Student: What surface does this 93-residue minibinder cover on its target, a Streptococcus MarR family transcriptional regulator?

Target: MEHEHIGVLIKMASLEFDRQSNNLLISENLTASQFKILKYLTLHPQASVRQIDLELFFGMTNPTVTGIIQNLEKKELITRQNHPVDRRSKVILLTEKAMTMHDKILETSNLIEAGFTNKLNPEEIALLRPLLIKLLKTQHEKVNKGGLNASQ

Starting binder: LEEAKRVIRDVFNRDENLKKILEEIDEKLLREMAKALNKYAGKIPKQSAANLMIMNLIVKGGEAIDPKKVHEALSEAFSESEAFRKLRERLRQ

Modelled complex:
């Protein structure tokens, strides 16, 4: 493992994060992918998020995001509407049901993070965070909105 | 229901753009917004009330609003409203 390229190690860590996330999310009947989109929507103004915004922020393809949105819509956690100004685009809204889950969503997100990073001390986390951000900078400079941290 | 309608009028009258929205909605939409507030204001964080109103304006009313600007105005107005605080406190009992 100590001879693997950094990119491979990040991919392996990402897969482990998803595995741990999925385990904690079993009782919520959500996948890690569904949860991160739900959390992102929870942290943004209602109707301010388009599907393209999710694609750009998470680096996902249109079909991938469409599948996640359809699943969340079936669970009655989101709905889609025409953009109130630009009717050619669709915005994604949290339902009232999802709004009642607000504190639970944020609490669950914090538990997932704590479980994943508990092997690192605070100094190591402080070193790691800016390095990961630097690797992502071009992606997030294009789509960063509002100053709230929407990533897990 | 009448208390929730008063809360909505109090909140929307705190900002000129919200006043315009209030003048454009009909009694049916106001009633739907009040029902939503009564049902959910005690079950959601207080800072989510703006999102609840925006969902009702867009989904139930079909209103053409700027979501970011309206969210900002509603968030400030709800935070200042004693009527909202009292309604939410009653619903959480």
């Amino acid at each position: 493992m100590e001879h693997e390229h950094i990119g491979v190690l990040i991919k392996m860590a990402s897969l482990e994060f998803d595995r741990q996330s999925n385990n904690l999310l079993i009782s919520e009947n959500l996948t890690a992918s569904q949860f991160k989109i739900l959390k992102y929507l929870t942290l943004h103004p209602q109707a301010s998020v388009r599907q393209i915004d999710l694609e750009l922020f998470f680096g996902m393809t249109n079909p991938t995001v469409t599948g996640i949105i359809q699943n969340l819509e079936k669970k009655e956690l989101i709905t889609r509407q025409n953009h109130p100004v630009d009717r050619r685009s669709k915005v994604i809204l949290l339902t009232e049901k999802a709004m009642t889950m607000h504190d639970k969503i944020l609490e669950t997100s914090n538990l997932i993070e704590a479980g994943f990073t508990n092997k690192l001390n605070p100094e190591e986390i402080a070193l790691l965070r800016p390095l990961l951000i630097k690797l992502l900078k071009t992606q997030h400079e294009k789509v960063n909105k509002g100053g709230l941290n929407a990533s897990q | 229901l009448e208390e929730a309608k008063r809360v909505i009028r109090d909140v929307f009258n705190r900002d000129e753009n919200l006043k315009k929205i209030l003048e454009e909605i009909d009694e049916k939409l106001l009633r739907e917004m009040a029902k939503a507030l009564n049902k959910y204001a005690g079950k959601i964080p207080k800072q989510s009330a703006a999102n609840l109103m925006i969902m009702n304006l867009i989904v139930k009313g079909g209103e053409a609003i700027d979501p970011k600007k309206v969210h900002e105005a509603l968030s400030e107005a709800f935070s200042e409203s004693e009527a909202f605080r009292k309604l939410r406190e009653r619903l959480r009992q």

Tutor: It covers the target's loops around Q46 and P84, the strands carrying Q81 and L93, and a helix from E96 to D103. All structures and outcomes here are computed rather than measured.

Student: Binder P67 rests on target A47 and P84, and binder H71 on target P45. How would affinity compare with P67S+H71F?

Tutor: Predicted affinity is lower, and no reliable pose emerges. Proline's rigidity or histidine's polarity may matter beside these loops.

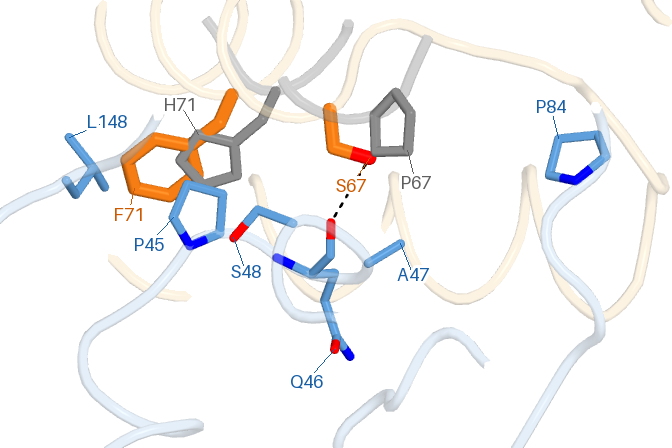
P67S+H71F near target P45, A47 and P84, with old side chains gray, new ones orange and target residues blue. Each close-up shows one of several predicted models, with close polar atoms joined by dashes; only those that persist from model to model count as bonds in the text.

Student: Binder S48 grazes target M99 and H102, while binder D15 has no lasting contact. Is D15N+S48V likely to be stickier?

Tutor: Yes, it is predicted to be far stickier, and becomes the parent sequence. Binder V48 packs against both target residues, binder N51 gains target P45, and binder N15 stays unengaged. Nonpolar valine probably suits this patch better than serine, though neither substitution appears alone.

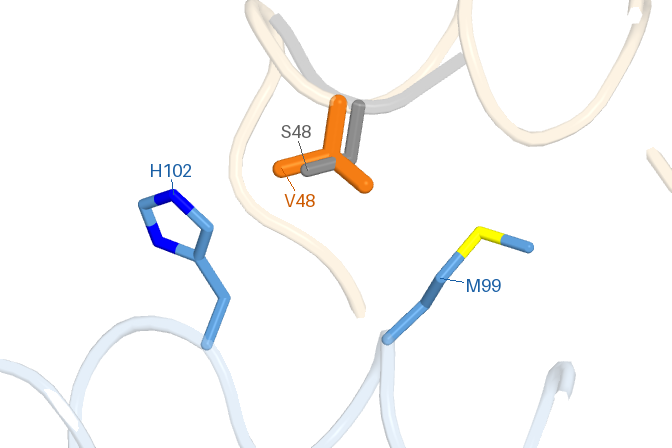
S48V beside target M99 and H102.

Student: Binder L52 touches target E96 and M99, and binder H71 meets target P45. Does L52M+H71F make the binder stickier?

Tutor: No, it is modelled as much less sticky, with its placement uncertain. H71F recurs from an earlier loss, but either substitution could be responsible.

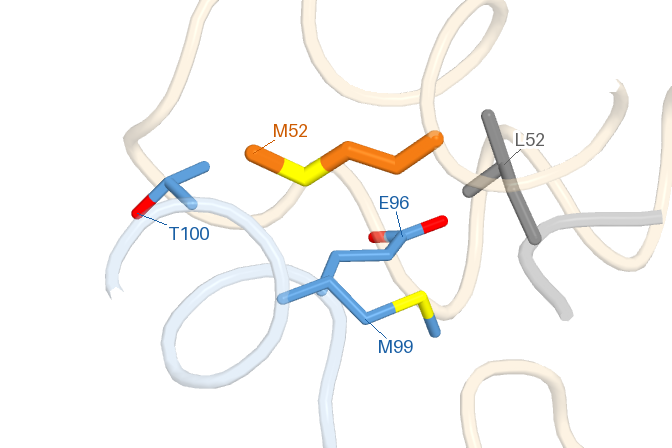
L52M overlaid on the parent pose, near target E96 and M99.

Student: Binder P45 lies against target H102, and binder I65 brushes target P84 and V85. Is P45G+I65L better, worse or the same?

Tutor: Predicted binding is far worse, with no dependable arrangement. Glycine may loosen a loop that proline holds in shape.

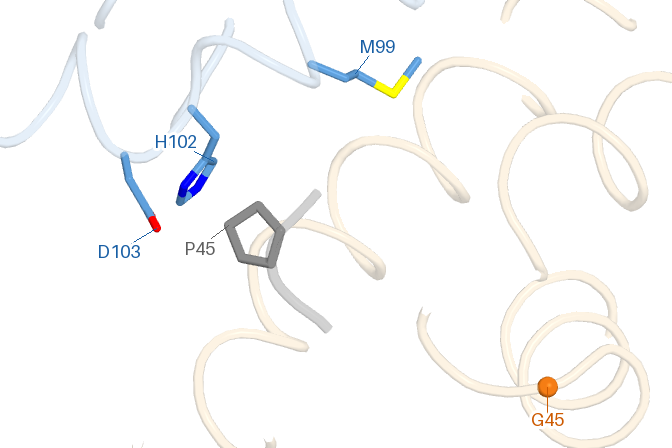
P45G overlaid on the parent pose, near target H102 and D103.

Student: Binder L52 and M55 share target E96 and M99, and the latter also reaches target L93 and T95. Would L52M+M55Y bind less well?

Tutor: No, it is expected to bind better, and this mutant becomes the parent sequence. Both positions keep those contacts, binder Y55 adds target L94, and binder N56 hydrogen-bonds to target E96, although binder I44 leaves target M99. The broad ring plausibly covers more surface, but the gain belongs to the pair.

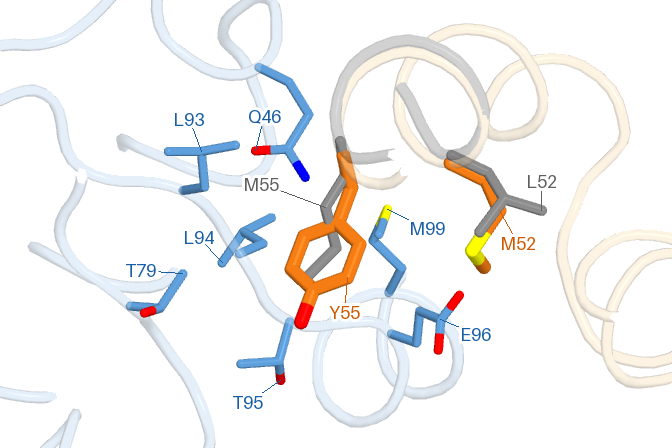
L52M+M55Y against target L93, L94, T95, E96 and M99.

Student: Binder N51 touches target P45 and Q46, hydrogen-bonding to the latter's backbone. Binder P67 sits on target A47 and P84. Is binding gained or reduced with N51T+P67A?

Tutor: It is greatly reduced in the prediction, and the pose is unresolved. Threonine may be too short for that hydrogen bond, while alanine gives up proline's ring.

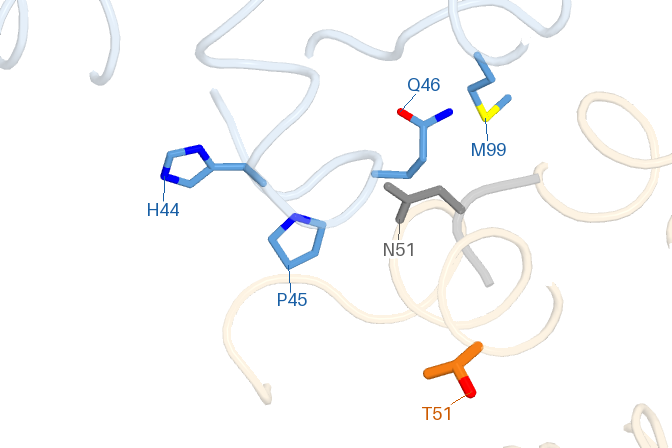
N51T overlaid on the parent pose, near target P45 and Q46.

Student: Imagine N51Y+N56P, replacing the hydrogen-bond partners of target Q46 and E96. How would affinity compare?

Tutor: Computed affinity is far lower, without a trustworthy pose. Tyrosine may crowd the target loop, and proline probably disrupts the binder's fourth helix.

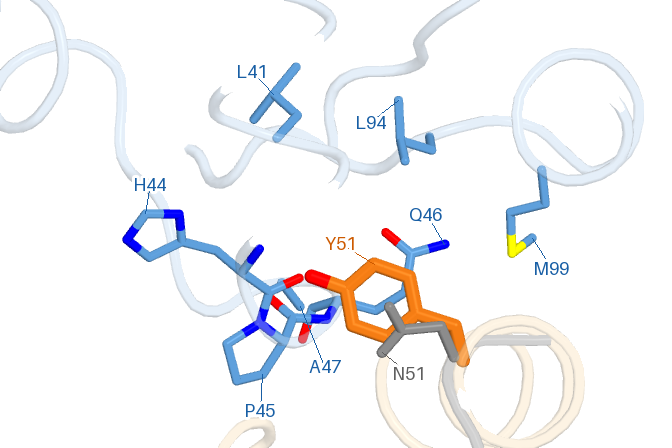
N51Y overlaid on the parent pose, near target P45, Q46 and M99.

Student: Binder V48 nestles against target M99 and H102, while binder Q93 has no stable partner. Is V48A+Q93S likely to be stickier?

Tutor: No, it is predicted to be less sticky. Binder A48 only skims target M99, although binder I44 regains that contact. Alanine, like the original serine, seems too small here.

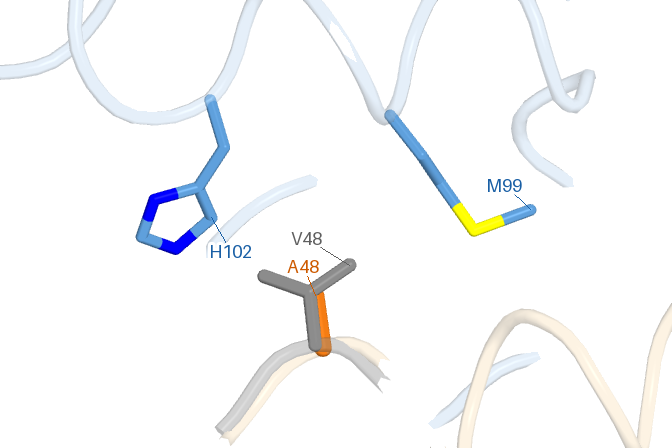
V48A beside target M99 and H102.

Student: Binder Y55 covers target L93 through E96 and M99, and binder V59 meets target Q81. Does Y55Q+V59N make the binder stickier?

Tutor: No, far less sticky, by prediction. Binder Q55 trades that packing for a hydrogen bond to target Q46, and binder N59 disengages. Target E96 loses its bond to binder N56 and its salt bridge to binder K60, while target Q81 loses binder I58. The new polar contact apparently cannot replace broad packing.

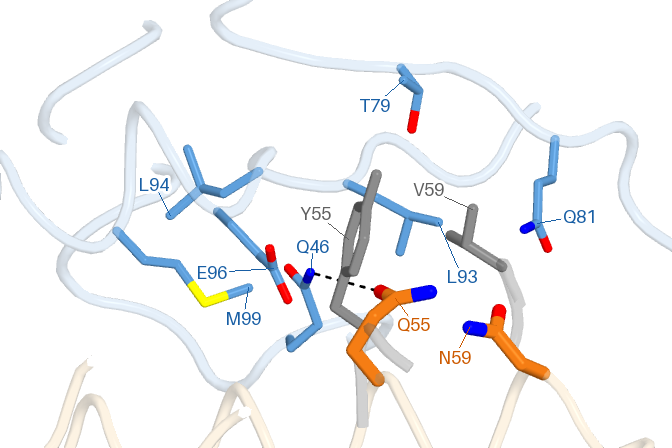
Y55Q+V59N near target Q46, Q81, L93 and E96.

Student: On the current parent sequence, is P67S+H71F better, worse or the same? The old residues still touch target A47, P84 and P45.

Tutor: Modelled binding is far worse, again with no clear placement. The improvements elsewhere do not seem to make this pair of residues dispensable.

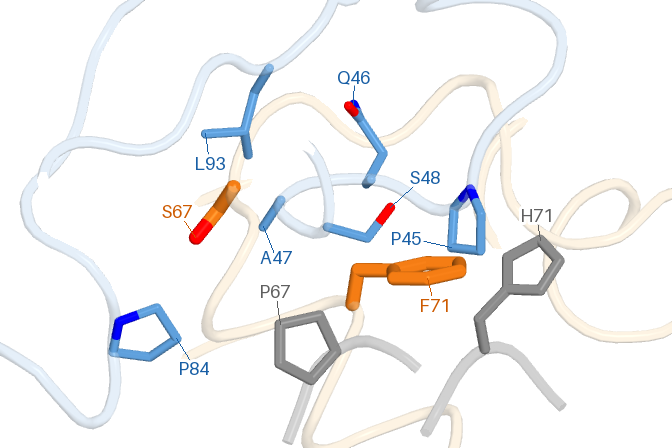
P67S+H71F overlaid on the parent pose, near target P45, A47 and P84.

Student: Binder M52 contacts target E96 and M99, and binder P67 contacts target A47 and P84. Would M52W+P67I bind less well?

Tutor: Yes, it is expected to bind much less well, and its contacts cannot be assigned. Tryptophan may be too bulky against the target helix, but losing proline could also explain it.

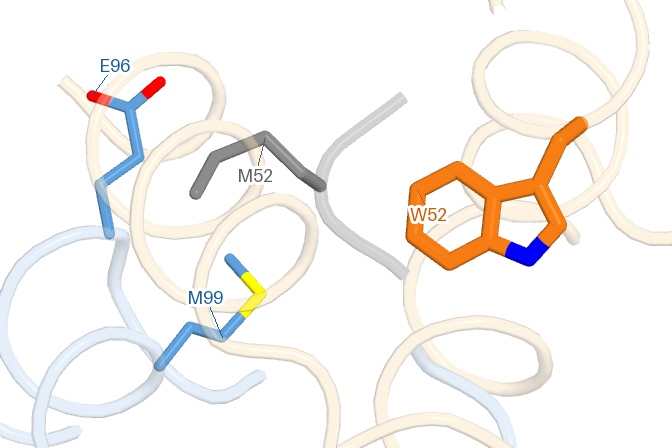
M52W overlaid on the parent pose, near target E96 and M99.

Student: Binder V48 touches target M99 and H102, and binder I58 touches target Q81, P84 and L93. Is binding gained or reduced with V48L+I58W?

Tutor: Predicted binding is reduced. Binder L48 keeps valine's partners, while binder W58 swaps target L93 for A47 and V91. Binder Y55 loses target L93 and M99, and binder N51 shifts from target P45 toward M99. The larger side chains may displace their neighbors.

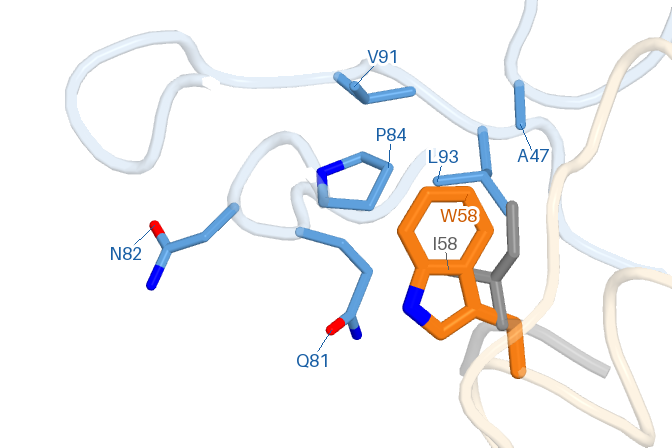
I58W among target A47, Q81, P84, V91 and L93.

Student: Suppose P67M+H71V replaces the binder's rings on target A47, P84 and P45. How would affinity compare?

Tutor: Computed affinity is much lower, with no convincing pose. Hydrophobicity alone seems insufficient here, so shape may matter.

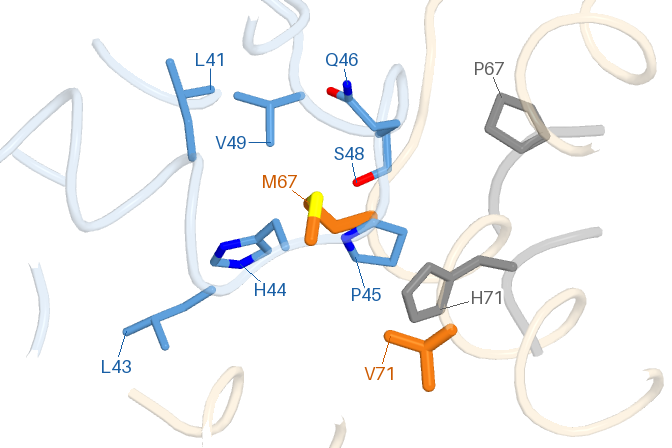
P67M+H71V overlaid on the parent pose, near target P45, Q46 and S48.

Student: Binder K60 forms a salt bridge with target E96, and binder E63 grazes target P84. Is K60R+E63Q likely to be stickier?

Tutor: No, predicted binding is about unchanged, so the parent sequence stays. Binder R60 keeps the bridge and Q63 the glancing contact. Either positive side chain appears to serve.

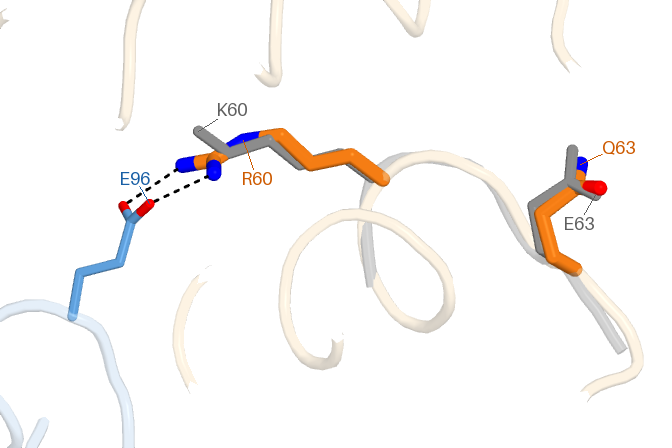
K60R+E63Q with target E96.

Student: Binder Q47 brushes target H102, and binder N51 holds target P45 and Q46. Does Q47H+N51V make the binder stickier?

Tutor: No, this mutant is modelled as far less sticky, with an uncertain pose. Valine's side chain cannot hydrogen-bond, which fits a need for asparagine's amide, though every replacement there comes with another substitution.

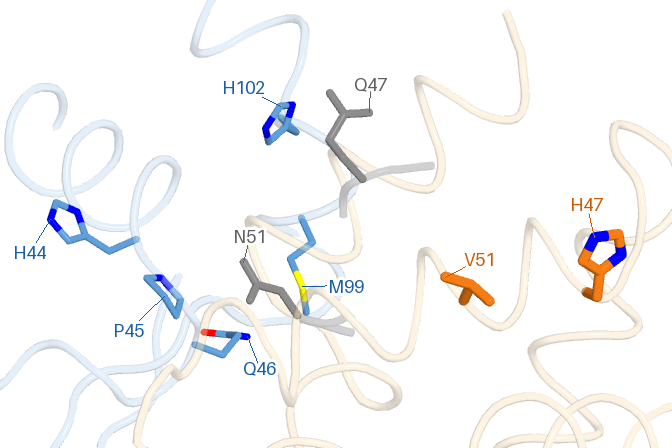
Q47H+N51V overlaid on the parent pose, near target P45, Q46 and H102.

Student: Binder A36 just reaches target E96, and binder M52 lies on target E96 and M99. Is A36L+M52A better, worse or the same?

Tutor: Predicted binding is far worse, leaving no reliable contacts to explain why. Alanine may leave a gap, or leucine may crowd target E96.

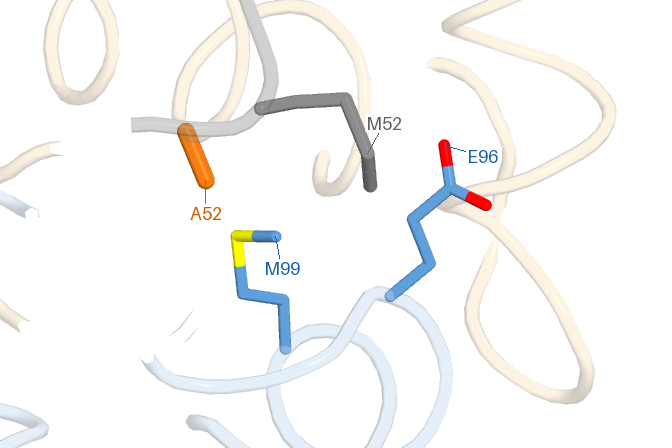
M52A overlaid on the parent pose, near target E96 and M99.

Student: Which design comes out best overall?

Tutor: The one carrying D15N+S48V+L52M+M55Y, which has a confidently modelled interface and is predicted to bind far better than the start.

Final binder: LEEAKRVIRDVFNRNENLKKILEEIDEKLLREMAKALNKYAGKIPKQVAANMMIYNLIVKGGEAIDPKKVHEALSEAFSESEAFRKLRERLRQ

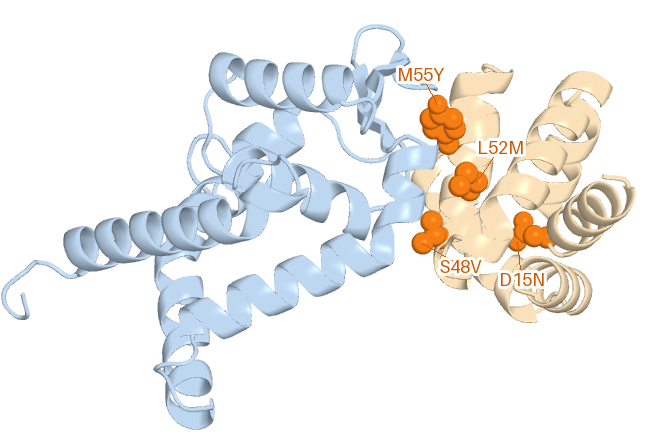
The final complex, with the target pale blue, the binder pale orange and side chains that differ from the start as orange spheres.

Student: What does this target want from a binder?

Tutor: The predictions favor close packing along the binder's fourth helix. That means a compact nonpolar V48 against target M99 and H102, a flexible M52 paired with an aromatic Y55 over target L93 through E96 and M99, and aliphatic I58 and V59 by target Q81. Polar contacts complete that face, with binder N51 bonding to the target Q46 backbone, and binder N56 and a positive residue at 60 facing target E96.

Around it, they favor keeping the rings of binder P45, P67 and H71. They disfavor alanine at binder 48 or 52, tryptophan at 52 or 58, amides at 55 and 59, proline at 56, and replacing N51. Since the substitutions come in pairs, each single-position preference remains an inference.